Target: a lipocalin/cytosolic fatty-acid binding domain-containing protein from Photinus pyralis.

Target sequence: MVQITGKYKLQKCENASEFTNAIGVPAHADKLSDPGLEVNVTLDGKVYTFDYGFTRFRVMLDQEWIEPLIACPVKLKNTAKLDGNTLTVSTTADDGRYGTRVYDFTQKGFVQTLTVMNVTAKRHFARVN

Starting nanobody, numbered sequentially: QVQLQESGGGLVQAGGSLRLSCAASGYISSIESMGWYRQAPGKEREFVAAISWDGSTDYADSVKGRFTISRDNAKNTVYLQMNSLKPEDTAVYYCAAGVQRSLGIGYWGQGTQVTVSS

Backbone model:
Amino acid sequence: MVQITGKYKLQKCENASEFTNAIGVPAHADKLSDPGLEVNVTLDGKVYTFDYGFTRFRVMLDQEWIEPLIACPVKLKNTAKLDGNTLTVSTTADDGRYGTRVYDFTQKGFVQTLTVMNVTAKRHFARVN
Amino acid sequence: QVQLQESGGGLVQAGGSLRLSCAASGYISSIESMGWYRQAPGKEREFVAAISWDGSTDYADSVKGRFTISRDNAKNTVYLQMNSLKPEDTAVYYCAAGVQRSLGIGYWGQGTQVTVSS
Repeated sequence: MVQITGKYKLQKCENASEFTNAIGVPAHADKLSDPGLEVNVTLDGKVYTFDYGFTRFRVMLDQEWIEPLIACPVKLKNTAKLDGNTLTVSTTADDGRYGTRVYDFTQKGFVQTLTVMNVTAKRHFARVN
Repeated sequence: QVQLQESGGGLVQAGGSLRLSCAASGYISSIESMGWYRQAPGKEREFVAAISWDGSTDYADSVKGRFTISRDNAKNTVYLQMNSLKPEDTAVYYCAAGVQRSLGIGYWGQGTQVTVSS
């Protein structure tokens, strides 16, 4: 079992422009791919916290939660499962769209696969000591 | 792209007060939260306070009861009212804005110096 908690740094991003356009924030494509982005992942009970410093994202295993999108009047309904070293957040939007955020962890880091409908981006993070 | 401009820092005697401002410009309709972080020389940057656009607030334990974060949505500005300042509050204070928390998209300001003299 790979230890999921720890610090990670973004190394590269694939398809950032198309993905940010698909989710309605094309102005932020360069931030999605920012190689300086770091995240500290912690666990408390069944809640993983992805702490980016300026904001935090919580992933709640085995329960449903709502994630508002401020850029448009869409609310996201999320569920999450951990299967081995793969964390999957499954999302339905109240406008009928769907997507996933899949985090495949290894000893060296993780690959995040972001999908909305048929548009996919990938972010590659390396573990930092 | 979002630009954050801090102001209101300076030198103040212990026990005094300062009010920091952070004005956001650019593509601001996507901002989910804004907050303040600080970094003293030789230390890591630490969380101070945050406000979400639903109005909820959060504070570091070290500043609770002394610092208050507030916002003016018409000006796209957040404020940090800092009362009962102590020399250990001396730091560069940074404004931060979160845009897409699930993706870690966000922005930092350039910082403003707060110096508290005994």

Nothing here is measured; every structure and effect on binding is a computed prediction.

## Mutant 1: I105V

Problem: Binder I105, in CDR3, packs against target H28, K31 and L32. Assess whether I105V damages predicted binding.

Solution: It doesn't; predicted binding is stable. Valine reaches the same three residues, so the missing carbon seems dispensable. The starting sequence remains the working design.

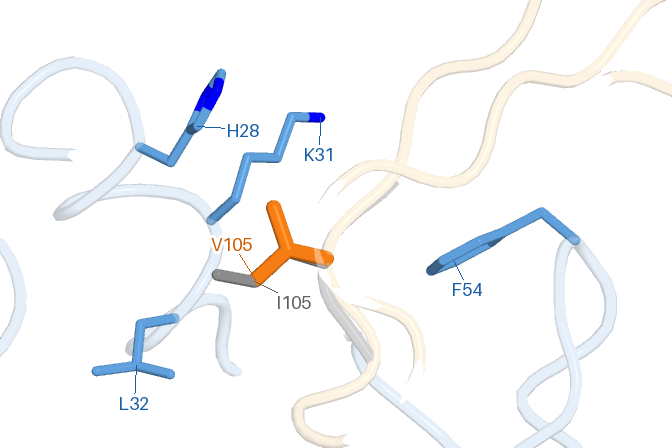
I105V beside target H28, K31, L32 and F54, with the old side chain gray, the new one orange and target residues blue. Dashes in these pictures mark polar contacts in a single prediction; the description keeps to bonds found in a majority of the models.

## Mutant 2: S102G

Problem: In CDR3, S102 hydrogen-bonds to target E67 and R101 and rests against F57. In which direction does S102G push predicted binding?

Solution: Upward. Glycine bonds to target R101 through its backbone, and binder Q100 now meets target L69. Dropping the side chain may let the loop settle more comfortably. S102G joins the working design.

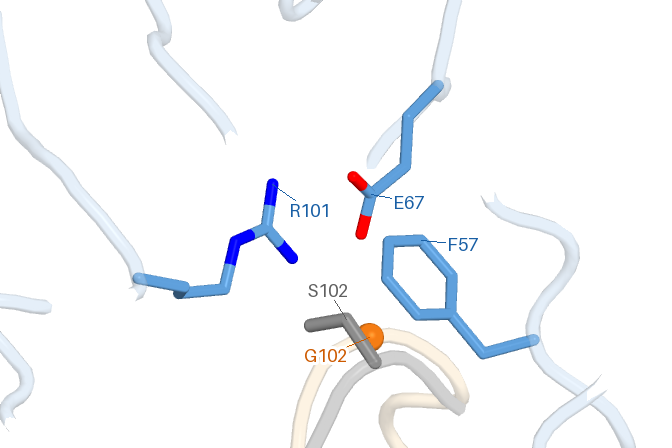
S102G near target F57, E67 and R101.

## Mutant 3: Y27S and Q100V

Problem: Y27 in CDR1 contacts target A27, and Q100 in CDR3 contacts target L69. After Y27S and Q100V, is the binder predicted to attach better?

Solution: Yes, it is. Serine only grazes the target, while valine lies against target V25 and L69. A nonpolar side chain plausibly suits that greasy pair, though neither change is tested alone. Both are kept.

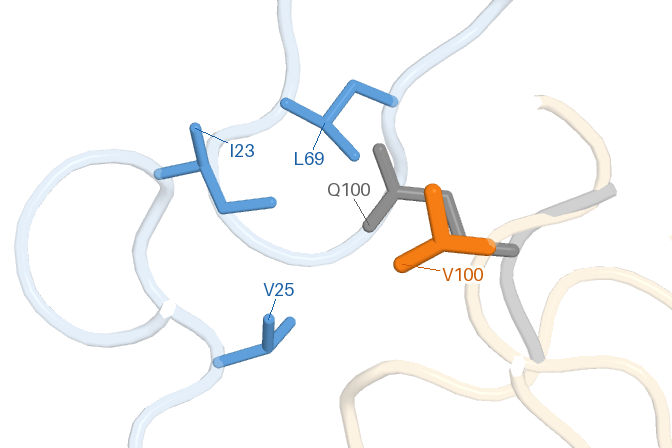
Q100V near target I23, V25 and L69.

## Mutant 4: G106T

Problem: G106 in CDR3 just brushes target K31 and F54. Is G106T tolerated without loss of predicted affinity?

Solution: No, predicted affinity falls. Threonine packs against target F54, but binder W108 loses target G53. A branched residue may distort the loop here, so G106 stays.

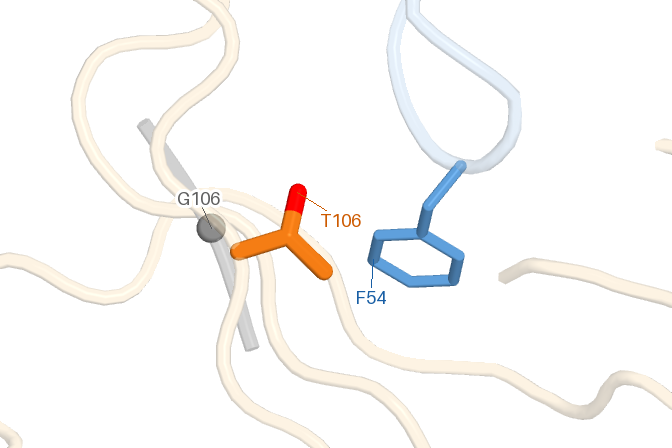
G106T beside target F54.

## Mutant 5: I105F

Problem: I105 now rests on target H28 and L32. Summarise the predicted binding consequence of I105F.

Solution: Reduced binding in the model. Phenylalanine adds target T20 and K31, but binder L103 loses target L32. The ring probably crowds its neighbour, and the change is dropped.

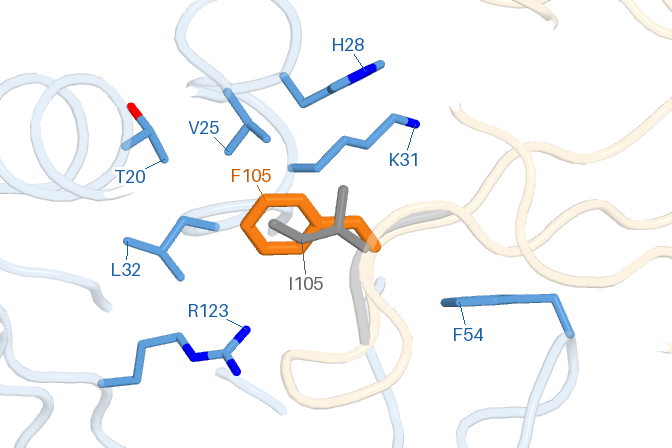
I105F among target T20, H28, K31 and L32.

## Mutant 6: E32A

Problem: E32 in CDR1 leans on target I70. If E32A were made, would the modelled grip loosen?

Solution: Yes, it is predicted to loosen. Alanine still touches target I70, so the contacts do not explain the loss. E32 stays.

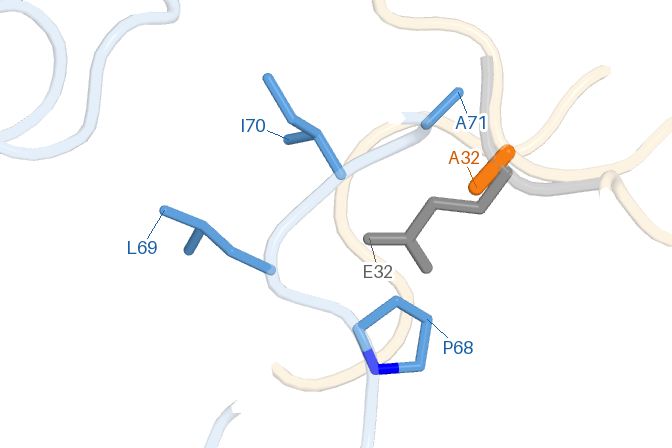
E32A near target P68, L69, I70 and A71.

## Mutant 7: Y107L

Problem: Y107 in CDR3 hydrogen-bonds to target H28 and packs against H28 and K31. Assess whether Y107L damages predicted binding.

Solution: It does; predicted binding suffers. Leucine merely skims target K31 and F54, and binder Q1 loses its backbone bond to target A27. Tyrosine stays, its ring and hydroxyl apparently well matched to the histidine.

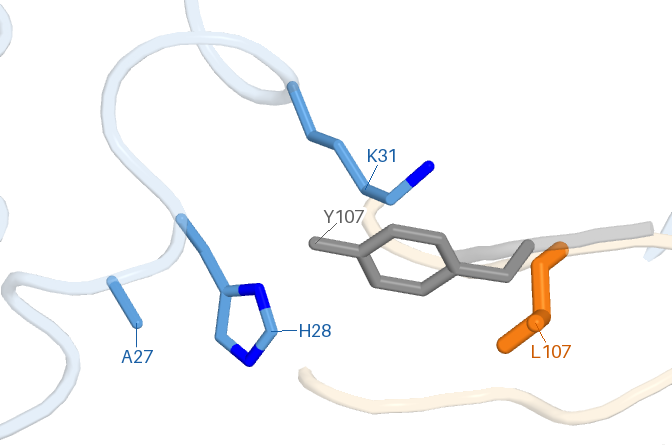
Y107L near target A27, H28 and K31.

## Mutant 8: E32I

Problem: Binder E32 contacts target I70, on a nonpolar loop. In which direction does E32I push predicted binding?

Solution: Downward, although isoleucine touches both target P68 and I70. Since alanine also fares worse, glutamate's charge or polarity may matter in a way the contacts do not show. E32 stays.

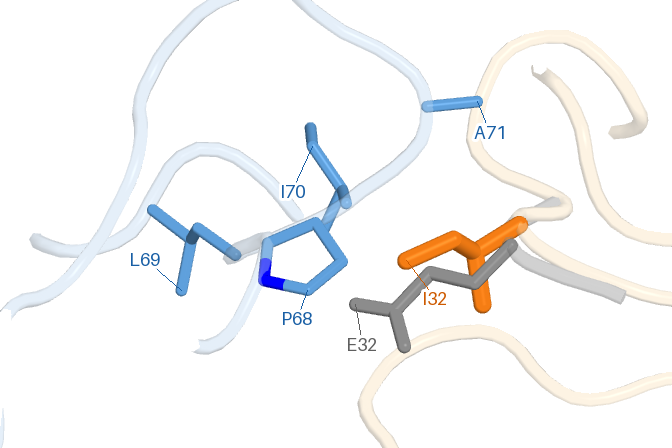
E32I near target P68, L69, I70 and A71.

## Mutant 9: W53M and I105W

Problem: W53 in CDR2 covers target P68 and I70, while I105 meets target H28 and L32. After W53M and I105W, is the binder predicted to attach better?

Solution: No, far less well, and the model finds no reliable placement for it. Losing one broad ring or squeezing in another could be responsible. Neither change is kept.

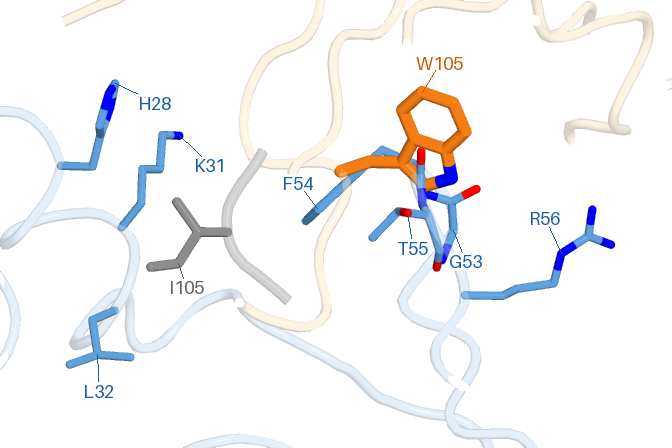
I105W, laid onto the earlier design's pose, near target H28, K31, L32 and F54.

## Mutant 10: V99T

Problem: V99 in CDR3 sits against target H28. Is V99T tolerated without loss of predicted affinity?

Solution: No, predicted affinity drops. Threonine hardly reaches target H28, and binder Q1 loses its bond to target A27. The shapes are similar, so swapping a methyl for a hydroxyl probably spoils nonpolar packing. V99 stays.

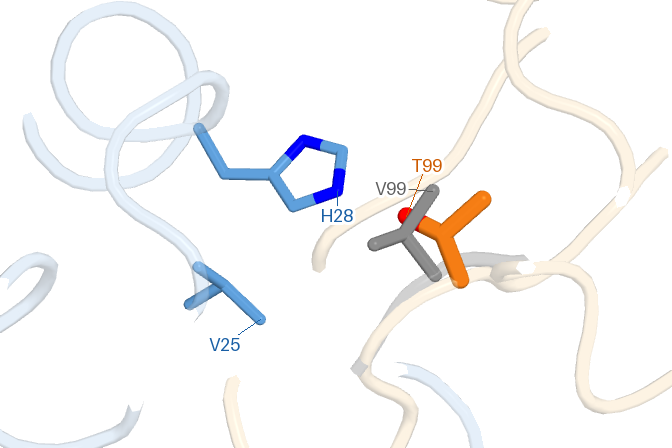
V99T near target V25 and H28.

## Mutant 11: I105Q and Y107D

Problem: Binder I105 contacts target H28 and L32, and Y107 contacts target H28 and K31. Summarise the predicted binding consequence of I105Q with Y107D.

Solution: Greatly reduced binding in the model, with no dependable arrangement of the complex. These polar replacements probably strip away the packing on the target's helix, though their shares cannot be separated. Both are dropped.

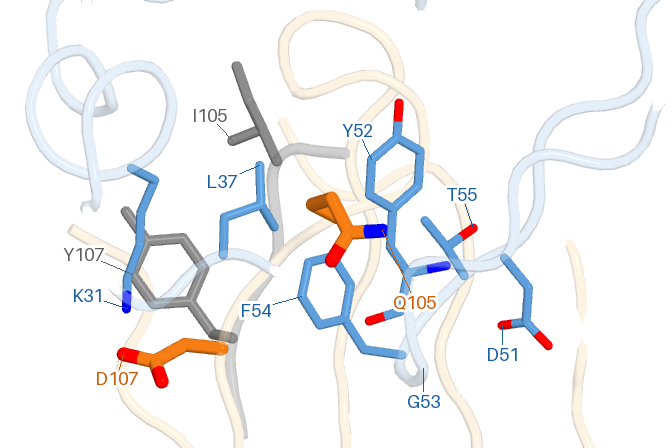
I105Q and Y107D, laid onto the earlier design's pose, near target K31, G53 and F54.

## Mutant 12: L103R

Problem: L103 in CDR3 nestles against target L32 and L114, its backbone bonded to target R123. If L103R were made, would the modelled grip loosen?

Solution: Yes, it is predicted to loosen sharply. Arginine keeps the backbone bond and touches target F19 and L114, but lies close to target R101. Repulsion between like charges in an oily pocket is the likely cost. L103 stays.

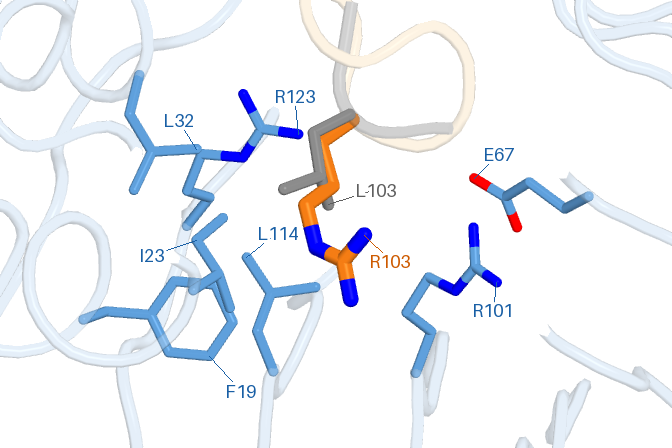
L103R among target F19, L32, R101, L114 and R123.

## Mutant 13: W53R and G102A

Problem: Binder W53 packs against target P68 and I70, while G102 lightly touches target F57, E67 and their surroundings. Assess whether W53R with G102A damages predicted binding.

Solution: It does; predicted binding suffers. Arginine finds no lasting contact, while alanine meets target F57 and bonds through its backbone to target Y52. Losing the tryptophan surface may be the cause, but the methyl could also contribute. Neither change is kept.

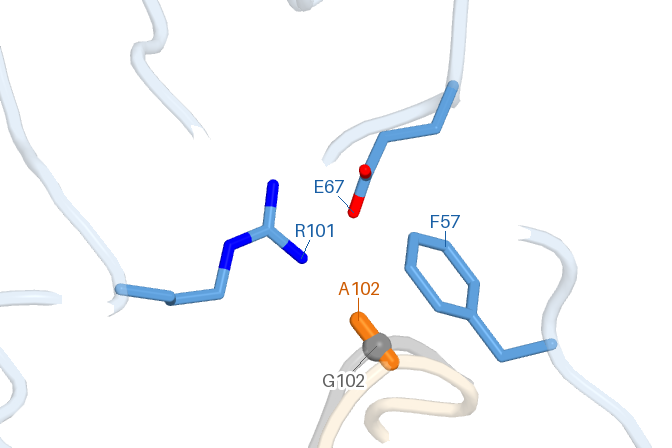
G102A near target F57, E67 and R101.

## Mutant 14: V100P

Problem: Binder V100 lies against target V25 and L69. In which direction does V100P push predicted binding?

Solution: Steeply downward. Proline loses target L69 and scarcely touches V25. Although nonpolar, its ring constrains the backbone and may bend CDR3 away from this patch. V100 stays.

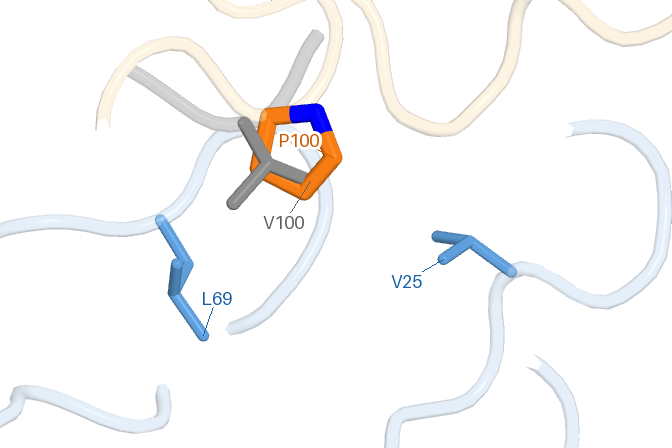
V100P near target V25 and L69.

## Mutant 15: Y107K

Problem: Binder Y107 bonds to target H28 and lies along target K31. After Y107K, is the binder predicted to attach better?

Solution: No, far less well. Lysine only brushes target F54, and the bond from binder Q1 to target A27 disappears. Like leucine it gives up the ring, and its positive charge near target K31 may deepen the loss. Y107 stays.

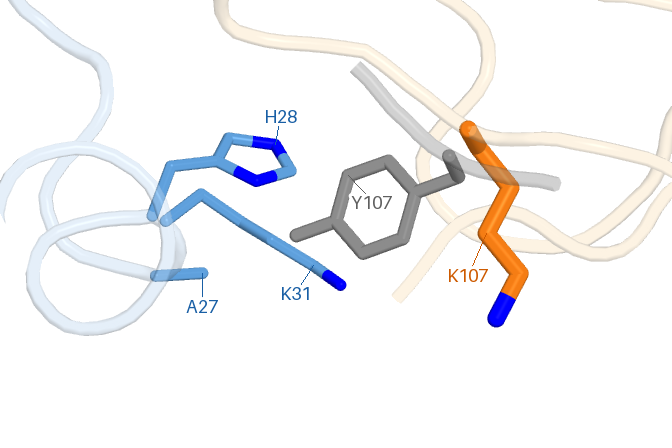
Y107K near target A27, H28 and K31.

## Mutant 16: G98T

Problem: G98 in CDR3 makes no consistent contact with the target. Is G98T tolerated without loss of predicted affinity?

Solution: Yes, and predicted affinity improves greatly. Threonine hydrogen-bonds to the backbone of target F54 and packs against F54 and T55. Binder R101 also gains bonds to target T55 and R56. Threonine appears to fill a gap and steady the loop, outweighing lost contacts from binder Y37 and A96. G98T joins the working design.

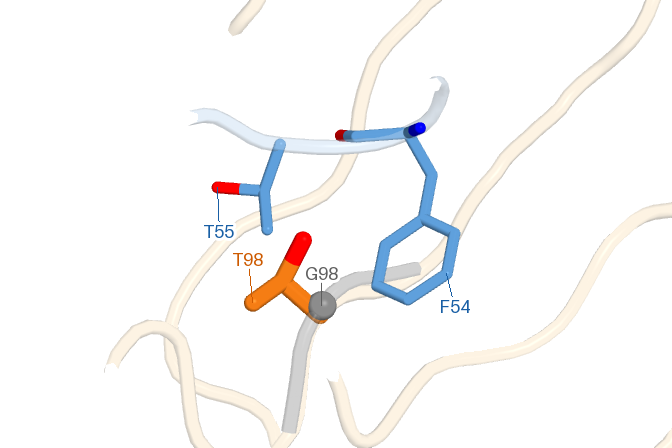
G98T beside target F54 and T55.

## Mutant 17: T98V and V100N

Problem: Binder T98 bonds to target F54 and rests on F54 and T55, while V100 contacts target V25 and L69. Summarise the predicted binding consequence of T98V with V100N.

Solution: Reduced binding in the model. Valine preserves the packing at position 98 but cannot make the hydrogen bond, and asparagine leaves its nonpolar partners to graze target I23. Either loss could matter, and both changes are dropped.

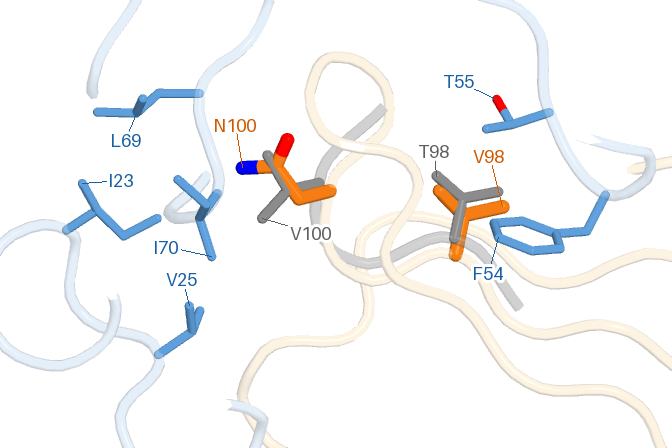
T98V and V100N near target I23, V25, F54, T55 and L69.

## Mutant 18: I105F

Problem: With T98 in place, binder I105 still contacts target H28 and L32. If I105F were made now, would the modelled grip loosen?

Solution: Yes, it is again predicted to loosen. Phenylalanine spreads across target T20, V25, K31 and L32, while binder L103 once more loses target L32. Crowding remains the likely reason, and I105 stays.

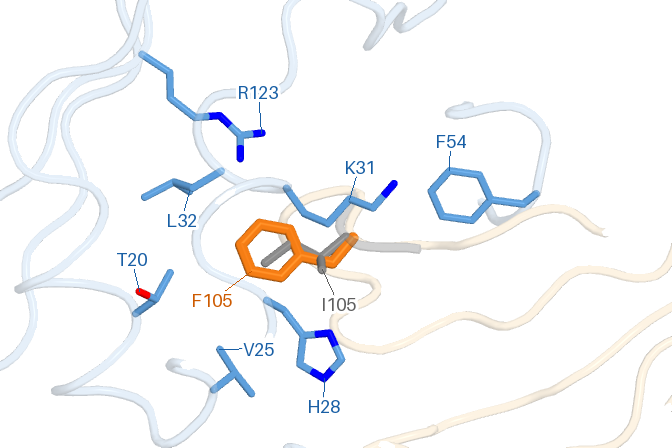
I105F among target T20, V25, K31 and L32.

## What the target wants

The best design is mutant 16, carrying Y27S, G98T, Q100V and S102G. It is predicted to bind far better than the start, with a confidently modelled interface.

Final sequence: QVQLQESGGGLVQAGGSLRLSCAASGSISSIESMGWYRQAPGKEREFVAAISWDGSTDYADSVKGRFTISRDNAKNTVYLQMNSLKPEDTAVYYCAATVVRGLGIGYWGQGTQVTVSS

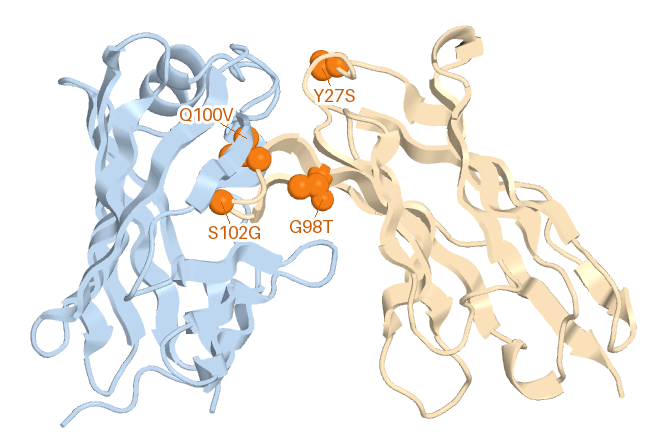
The whole final complex, with the target pale blue, the binder pale orange and side chains that differ from the start as orange spheres.

The predictions favor an interface carried mainly by CDR3. Threonine at binder position 98 offers both packing and a hydrogen bond to target F54. Valines at 99 and 100 suit target H28 and the V25/L69 patch, respectively. Glycine is preferred to serine at 102, and leucine at 103 fits between target L32 and L114. Position 105 takes a modest aliphatic side chain, glycine suits 106, and tyrosine at 107 pairs with target H28.

Outside CDR3, the predictions favor keeping E32 and probably W53 against target P68 and I70, though W53 is never changed alone. Framework Y37 and W108, both untested, lie against target F54.

The modelled results argue against positive charge at binder positions 103 and 107, proline at 100, a hydroxyl at 99 and aromatic bulk at 105. Extra contacts alone do not ensure better predicted binding, especially when a neighbouring residue loses its own.